Designing a minibinder against a clostridial acyl-ACP thioesterase

The target is acyl-ACP thioesterase from Clostridia: MIPGEVKVNMLKIYEEEYIVRMGQCDRYGKWRPSAILAAMQDAAGTHSEKLDCGRAKLLEKNLVWVLTRTEVRMQRYPSSGEKVLIRTFPAPNKRWFFPRYYLFIDEAGNEIGKAGTLWVLLDFETRKMAPPGEAAALLPDNSDLELPLGMPPAIPQVEGEDSITLRMPVYTDIDVNGHVNNTRYADWACDALGIDIMEKYEPASILVNYAQEIMPGQEMELHAAADGTHYRVSGKFGEKVHFELGGELRKRD

The starting binder is: MTEKEKELVDSAVKKLDELLKKNASVLEFFQVILDFMQLVKNIEGFDAFMDIVDEKMEELINKLK

Backbone model:
């Protein structure tokens, strides 16, 4: 720090190398959607801690970041043992929404995927919105960066009848917040689409709209549909939709 | 504000009012707002239009329990 002048240097971009672990892979040896989402949340969390606005610090101020939407687009899913660089950064808010972007880069320097997450800052106890200006002051000014994605698009509609499966949250689904870990929803959706579809296809994109947390004891109805090009899965309890998930499908090689 | 734009705002406000009556989650509110922003993303003067609408939507969000 230069004597006589204090300047806050905010880390604008965070990078972390990940090794795809076999236990994080599906039966085809590819990184699971839940593991990709978890790696994204890990990288975002580490960057936020370095910016002095991580979860613990914000809770001291009775504040919490709440995830509203996720978009993941994978050109390919990395395999067990592969090293993947995750590059992430927050972008300027759009009204109350604070986007964060992610690039997935292989050892050769090729982009193999990209993602975006959309956050709001809430008062932890009341769940009321924190003023956007206070939230913006916690983050670096990245207005000069090129964004890999726009705002998350609408989840595609899928024609046809839904299949319905039931899913009771199990012990390992529940995270430190006492809710089903929302990184699990993509794996739940793949399970609901079923082995026959997932044998032929993989998600080229994963769009998630979060509407309500899932509590222990809430047996979810998973309403799933696919048409060979797109898929959509809704997680419902009673008349309430807790999440919607969908995107494009790609034939497996 | 065009007549079509007013219809879109009125439709979104109606959806938010219905969510208030149901004591919906704040996340459900944000999904309606995000869908609305997608519907109007290409209008002329989007930022000025959204500045006007934001005040109304913030008022409605703050009514959640």
């Amino acid at each position: 720090m230069i004597p006589g002048e204090v300047k806050v240097n905010m880390l604008k971009i965070y990078e972390e190398e990940y090794i795809v672990r076999m236990g994080q892979c599906d039966r085809y040896g590819k990184w699971r959607p839940s593991a990709i989402l978890a790696a994204m949340q890990d990288a975002a969390g580490t960057h936020s801690e370095k910016l002095d606005c991580g979860r613990a610090k914000l809770l001291e101020k009775n504040l919490v970041w709440v995830l509203t939407r996720t978009e993941v687009r994978m050109q390919r899913y990395p395999s067990s043992g592969e090293k993947v660089l995750i590059r992430t950064f927050p972008a300027p808010n759009k009204r109350w929404f604070f986007p964060r972007y992610y690039l997935f880069i292989d050892e050769a320097g090729n982009e193999i995927g990209k993602a975006g997450t959309l956050w709001v800052l809430l008062d932890f106890e009341t769940r009321k919105m924190a003023p956007p200006g206070e939230a913006a002051a916690l983050l670096p000014d990245n207005s000069d960066l090129e964004l890999p994605l726009g705002m998350p698009p609408a989840i595609p509609q899928v024609e046809g009848e839904d299949s319905i499966t039931l899913r009771m949250p199990v012990y390992t689904d529940i995270d430190v917040n006492g809710h089903v870990n929302n990184t699990r929803y993509a794996d739940w959706a793949c399970d609901a689409l079923g082995i026959d579809i997932m044998e032929k296809y993989e998600p080229a994109s994963i769009l998630v709209n979060y509407a309500q947390e899932i509590m222990p004891g809430q047996e979810m109805e998973l309403h799933a549909a696919a048409d060979g090009t797109h898929y959509r899965v809704s997680g419902k309890f009673g008349e309430k939709v807790h999440f919607e998930l969908g995107g494009e499908l790609r034939k497996r090689d | 504000m065009t007549e079509k734009e007013k219809e879109l705002v009125d439709s979104a406000v109606k959806k938010l009012d219905e969510l208030l009556k149901k004591n919906a989650s704040v996340l459900e509110f944000f999904q309606v707002i995000l869908d609305f922003m997608q519907l109007v993303k290409n209008i002329e003067g989007f930022d000025a239009f959204m500045d006007i609408v934001d005040e109304k939507m913030e008022e409605l969000i703050n009514k959640l329990k």

All structures and outcomes here are computed predictions, and none has been confirmed by experiment.

Which is predicted to bind more strongly, the starting binder or its leucine 34 to isoleucine mutant? The starting binder, by far, so it remains the incumbent. Both side chains rest against the target's Arg69, Phe97 and Leu118. Elsewhere the binder gains contact with target Met151 and loosens around Trp96, but these shifts do not clearly explain so large a drop.

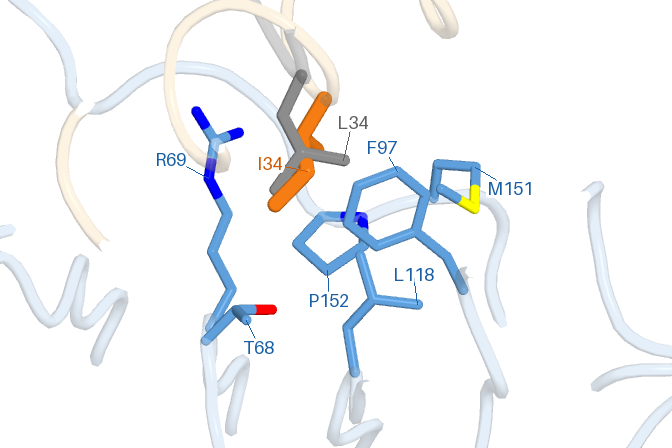
Leucine 34 to isoleucine near target Arg69, Phe97 and Leu118, with the old side chain gray, the new one orange and target residues blue. Throughout, dashed lines are the polar contacts of just the one model drawn; only those that persist from model to model count as bonds in the text.

Does mutating methionine 50 to glutamine improve predicted affinity? No, it is far poorer. In helix 3, Met50 lies against target Arg95, whereas glutamine touches Trp96 instead. The binder's Asp51 and Asp54 lose their salt bridges to Arg95, suggesting a weaker hold on this target loop.

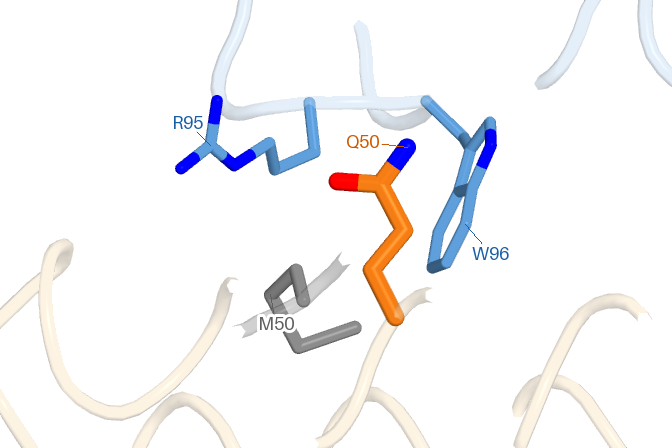
Methionine 50 to glutamine beside target Arg95 and Trp96.

Is isoleucine 33 to serine expected to improve on the incumbent? No, it is a large setback. Ile33, in helix 2, packs against the target's Trp96 and Phe97, while serine makes no lasting contact. A small polar group probably leaves these aromatic rings poorly covered.

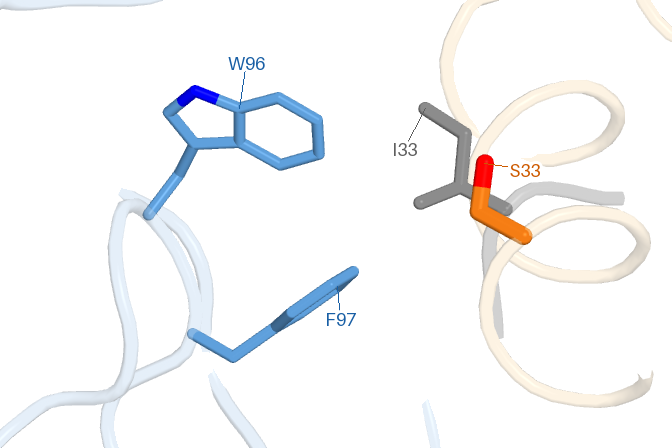
Isoleucine 33 to serine near target Trp96 and Phe97.

How does methionine 50 to serine rank against the incumbent? The incumbent is predicted to bind more strongly. Serine touches target Trp96 and hydrogen-bonds to Arg95, but that apparently fails to repay the loss of methionine's longer nonpolar surface against the arginine.

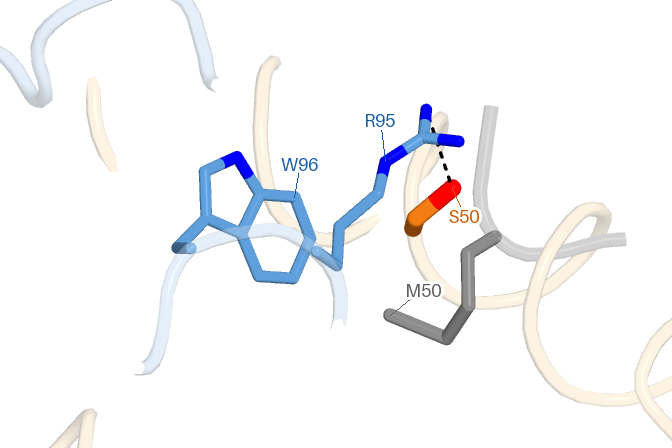
Methionine 50 to serine beside target Arg95 and Trp96.

Does glutamate 28 to aspartate give better computed affinity? No, poorer. The shorter acid forms a salt bridge with target Lys240 but gives up contact with Ala211, and the binder's neighboring Leu27 leaves target Thr68. Close packing may be worth more here than the added charge pair.

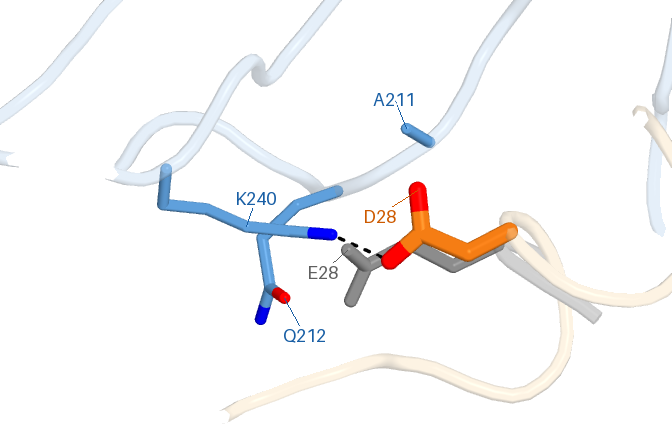
Glutamate 28 to aspartate near target Ala211, Gln212 and Lys240.

Is serine 25 to arginine a predicted improvement? No, it is much worse. From the loop before helix 2, Ser25 hydrogen-bonds to the backbone of target Ala211. Arginine trades that bond for contact with Gln212 and brings its positive charge near the target's Arg127. The lost bond is a likely cause, perhaps compounded by repulsion.

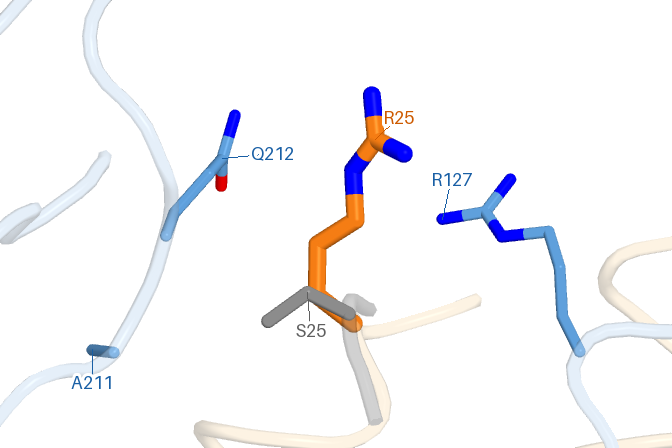
Serine 25 to arginine near target Arg127, Ala211 and Gln212.

Which should bind more tightly, the incumbent or the methionine 50 to tyrosine variant? The variant, by a wide predicted margin, and it becomes the incumbent. Tyrosine lies against both Arg95 and Trp96 of the target, where methionine reached only Arg95. A broad aromatic ring plausibly suits both the flat, charged end of arginine and the tryptophan ring. The binder's Met37 also meets Arg95, and its Glu44 forms a salt bridge there.

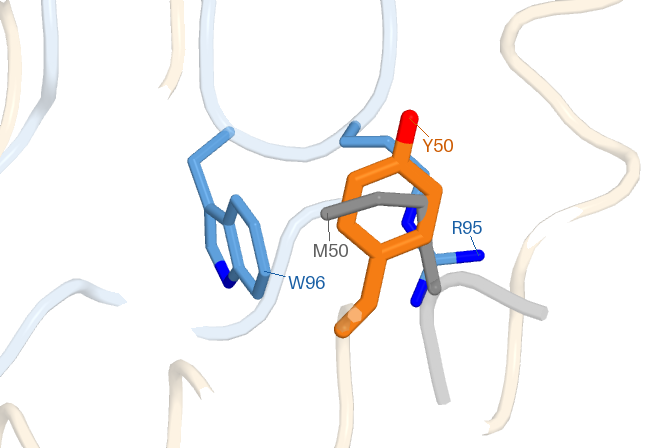
Methionine 50 to tyrosine beside target Arg95 and Trp96.

Does glutamine 31 to asparagine raise the modelled affinity? No, it falls sharply. Gln31, in helix 2, hydrogen-bonds to target Arg69 and the backbones of Thr68 and Tyr210, and packs against Arg69 and Asn209. Asparagine keeps the bonds to Arg69 and Tyr210 but loses the Thr68 bond and the packing. Being one carbon shorter, it seems unable to span the site.

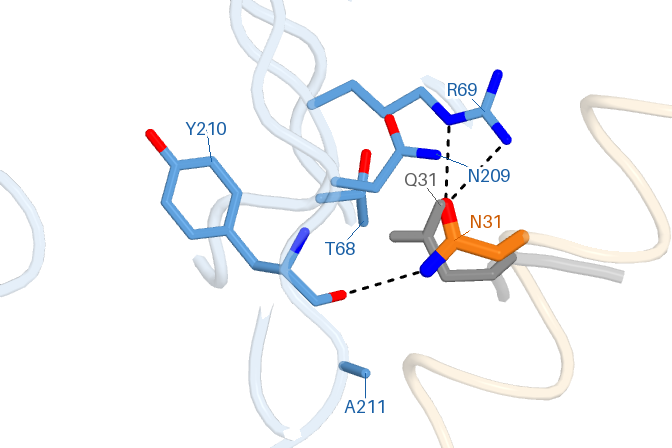
Glutamine 31 to asparagine among target Thr68, Arg69, Asn209 and Tyr210.

Is tyrosine 50 to histidine predicted to be an advance? No, it is a considerable retreat. Histidine still touches target Arg95 and Trp96, even adding a hydrogen bond to the arginine, but the binder's Met37 and Glu44 lose hold of Arg95. The smaller, more polar ring may support that arrangement less well.

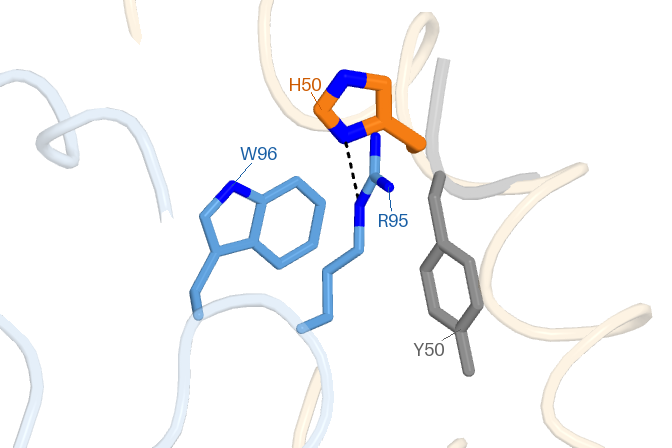
Tyrosine 50 to histidine beside target Arg95 and Trp96.

Where does valine 26 to isoleucine rank in predicted binding? About level with the incumbent, which stays. Val26, in helix 2, only grazes target Leu122 and Arg127, and isoleucine settles against both. However, the binder's Phe30 loses contact with Leu122, so gain and loss may cancel.

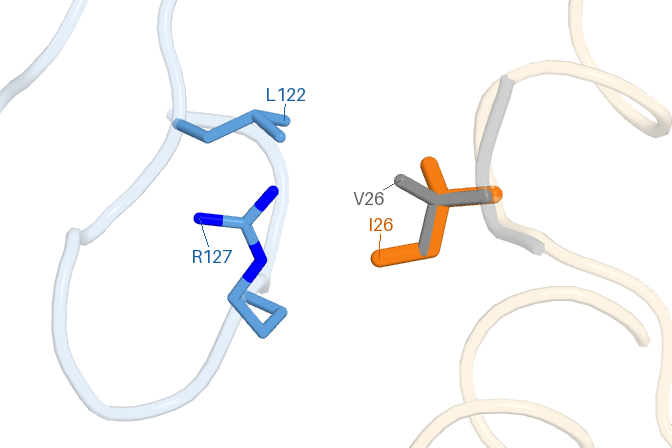
Valine 26 to isoleucine near target Leu122 and Arg127.

With Tyr50 in place, does serine 25 to arginine improve computed affinity? No, it is far poorer. Arginine again exchanges the hydrogen bond to target Ala211 for contact with Gln212, this time without approaching Arg127. Repulsion therefore cannot be the whole explanation, and the missing bond or added bulk looks more important.

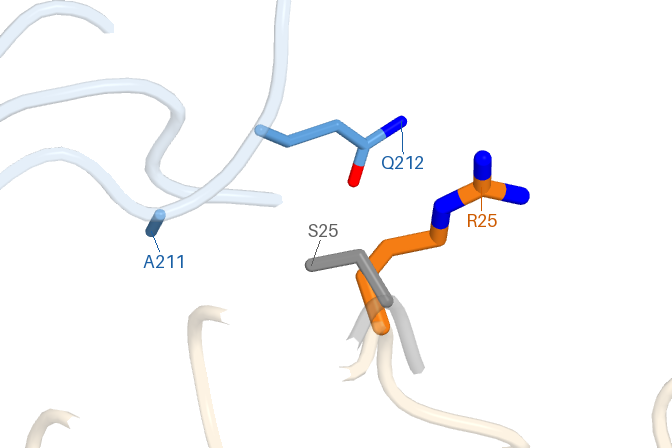
Serine 25 to arginine near target Ala211 and Gln212.

Is tyrosine 50 to valine expected to beat the incumbent? No, it falls far behind. Valine still touches target Arg95 and Trp96, but as with histidine, the binder's Met37 and Glu44 part from Arg95. Nonpolar contact alone seems insufficient without tyrosine's size and flat face.

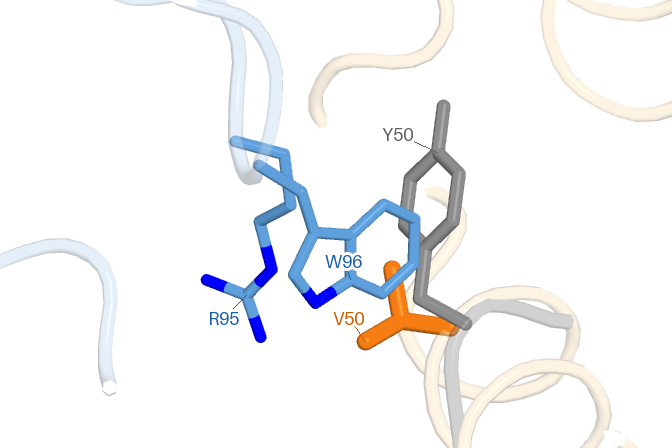
Tyrosine 50 to valine beside target Arg95 and Trp96.

Which is the stronger predicted binder, the incumbent or the methionine 57 to tyrosine variant? The variant, which takes over as incumbent. Met57, further along helix 3, touches only target Met129. Tyrosine keeps that contact, extends along Arg127 and Lys128, and hydrogen-bonds to the Arg127 backbone. This fuller grip on the loop apparently outweighs a lost salt bridge between binder Glu58 and target Lys128.

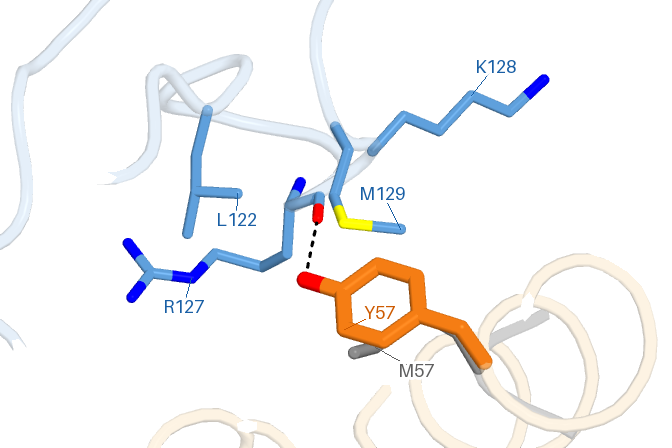
Methionine 57 to tyrosine near target Arg127, Lys128 and Met129.

With both tyrosines present, does leucine 34 to isoleucine give better predicted affinity? No, about equal, so leucine stays. Isoleucine meets the same target residues, Arg69, Phe97 and Leu118, and this time no other contact changes. The contrast with the first step suggests that a mutation's cost depends on the surrounding interface.

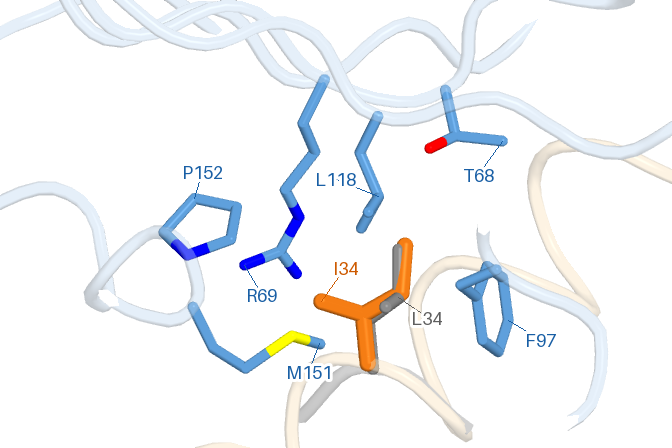
Leucine 34 to isoleucine near target Arg69, Phe97 and Leu118.

Is phenylalanine 30 to glycine an improvement in the predictions? No, it is much worse. From helix 2, Phe30 contacts the target's Thr68, Phe97, Val120, Leu122 and Met129, whereas glycine merely brushes Phe97. Removing the ring probably leaves this largely hydrophobic patch unfilled, and glycine also tends to destabilize helices.

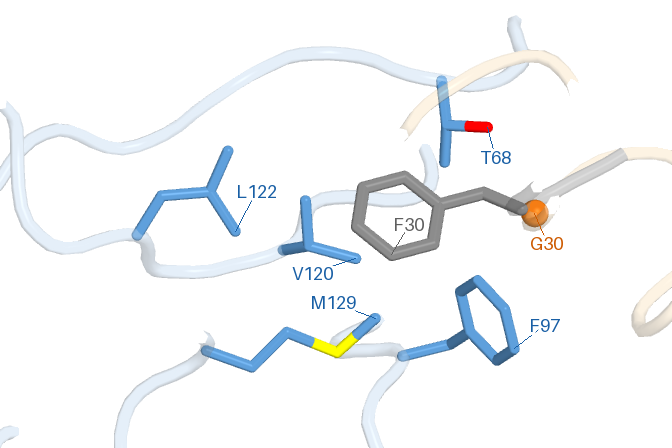
Phenylalanine 30 to glycine near target Thr68, Phe97, Val120, Leu122 and Met129.

How does leucine 34 to lysine compare with the incumbent? Its predicted binding is far weaker. The variant cannot be placed reliably on the target, so its contacts are unknown. A positive charge would plausibly be unwelcome where leucine sits, between the target's nonpolar Phe97 and Leu118 and its positive Arg69.

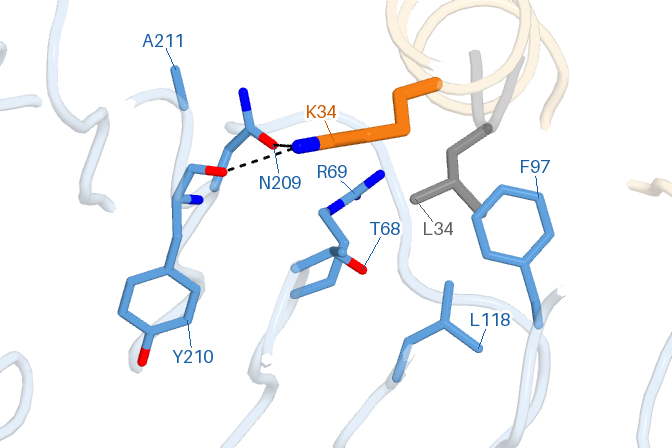
Leucine 34 to lysine near target Arg69, Phe97 and Leu118.

The best design carries methionine 50 to tyrosine and methionine 57 to tyrosine. It has a confidently modelled interface and is predicted to bind far better than the start: MTEKEKELVDSAVKKLDELLKKNASVLEFFQVILDFMQLVKNIEGFDAFYDIVDEKYEELINKLK

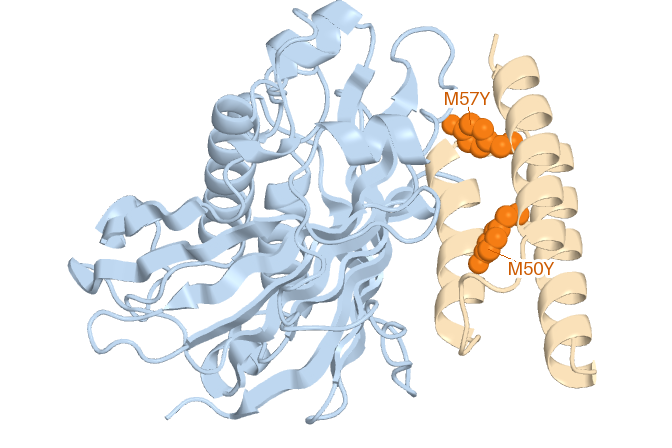
The final complex, with the target pale blue, the binder pale orange and the mutated Tyr50 and Tyr57 side chains as orange spheres.

For this target, the predictions favor a nonpolar center on helix 2: a large ring at binder position 30, and hydrophobic side chains at 33 and 34 against target Phe97. Beside it, they favor binder Gln31 for its reach to the target's strands, Ser25 for its backbone hydrogen bond, and glutamate over aspartate at 28. On helix 3, they favor tyrosine at 50 against target Arg95 and Trp96, with binder acids nearby to pair with the arginine, and tyrosine at 57 along the target's Arg127 to Met129 loop. Binder position 26 accepts valine or isoleucine. The changes to avoid are shrinking positions 30, 31, 33 or 50 and placing a positive charge at 25 or 34.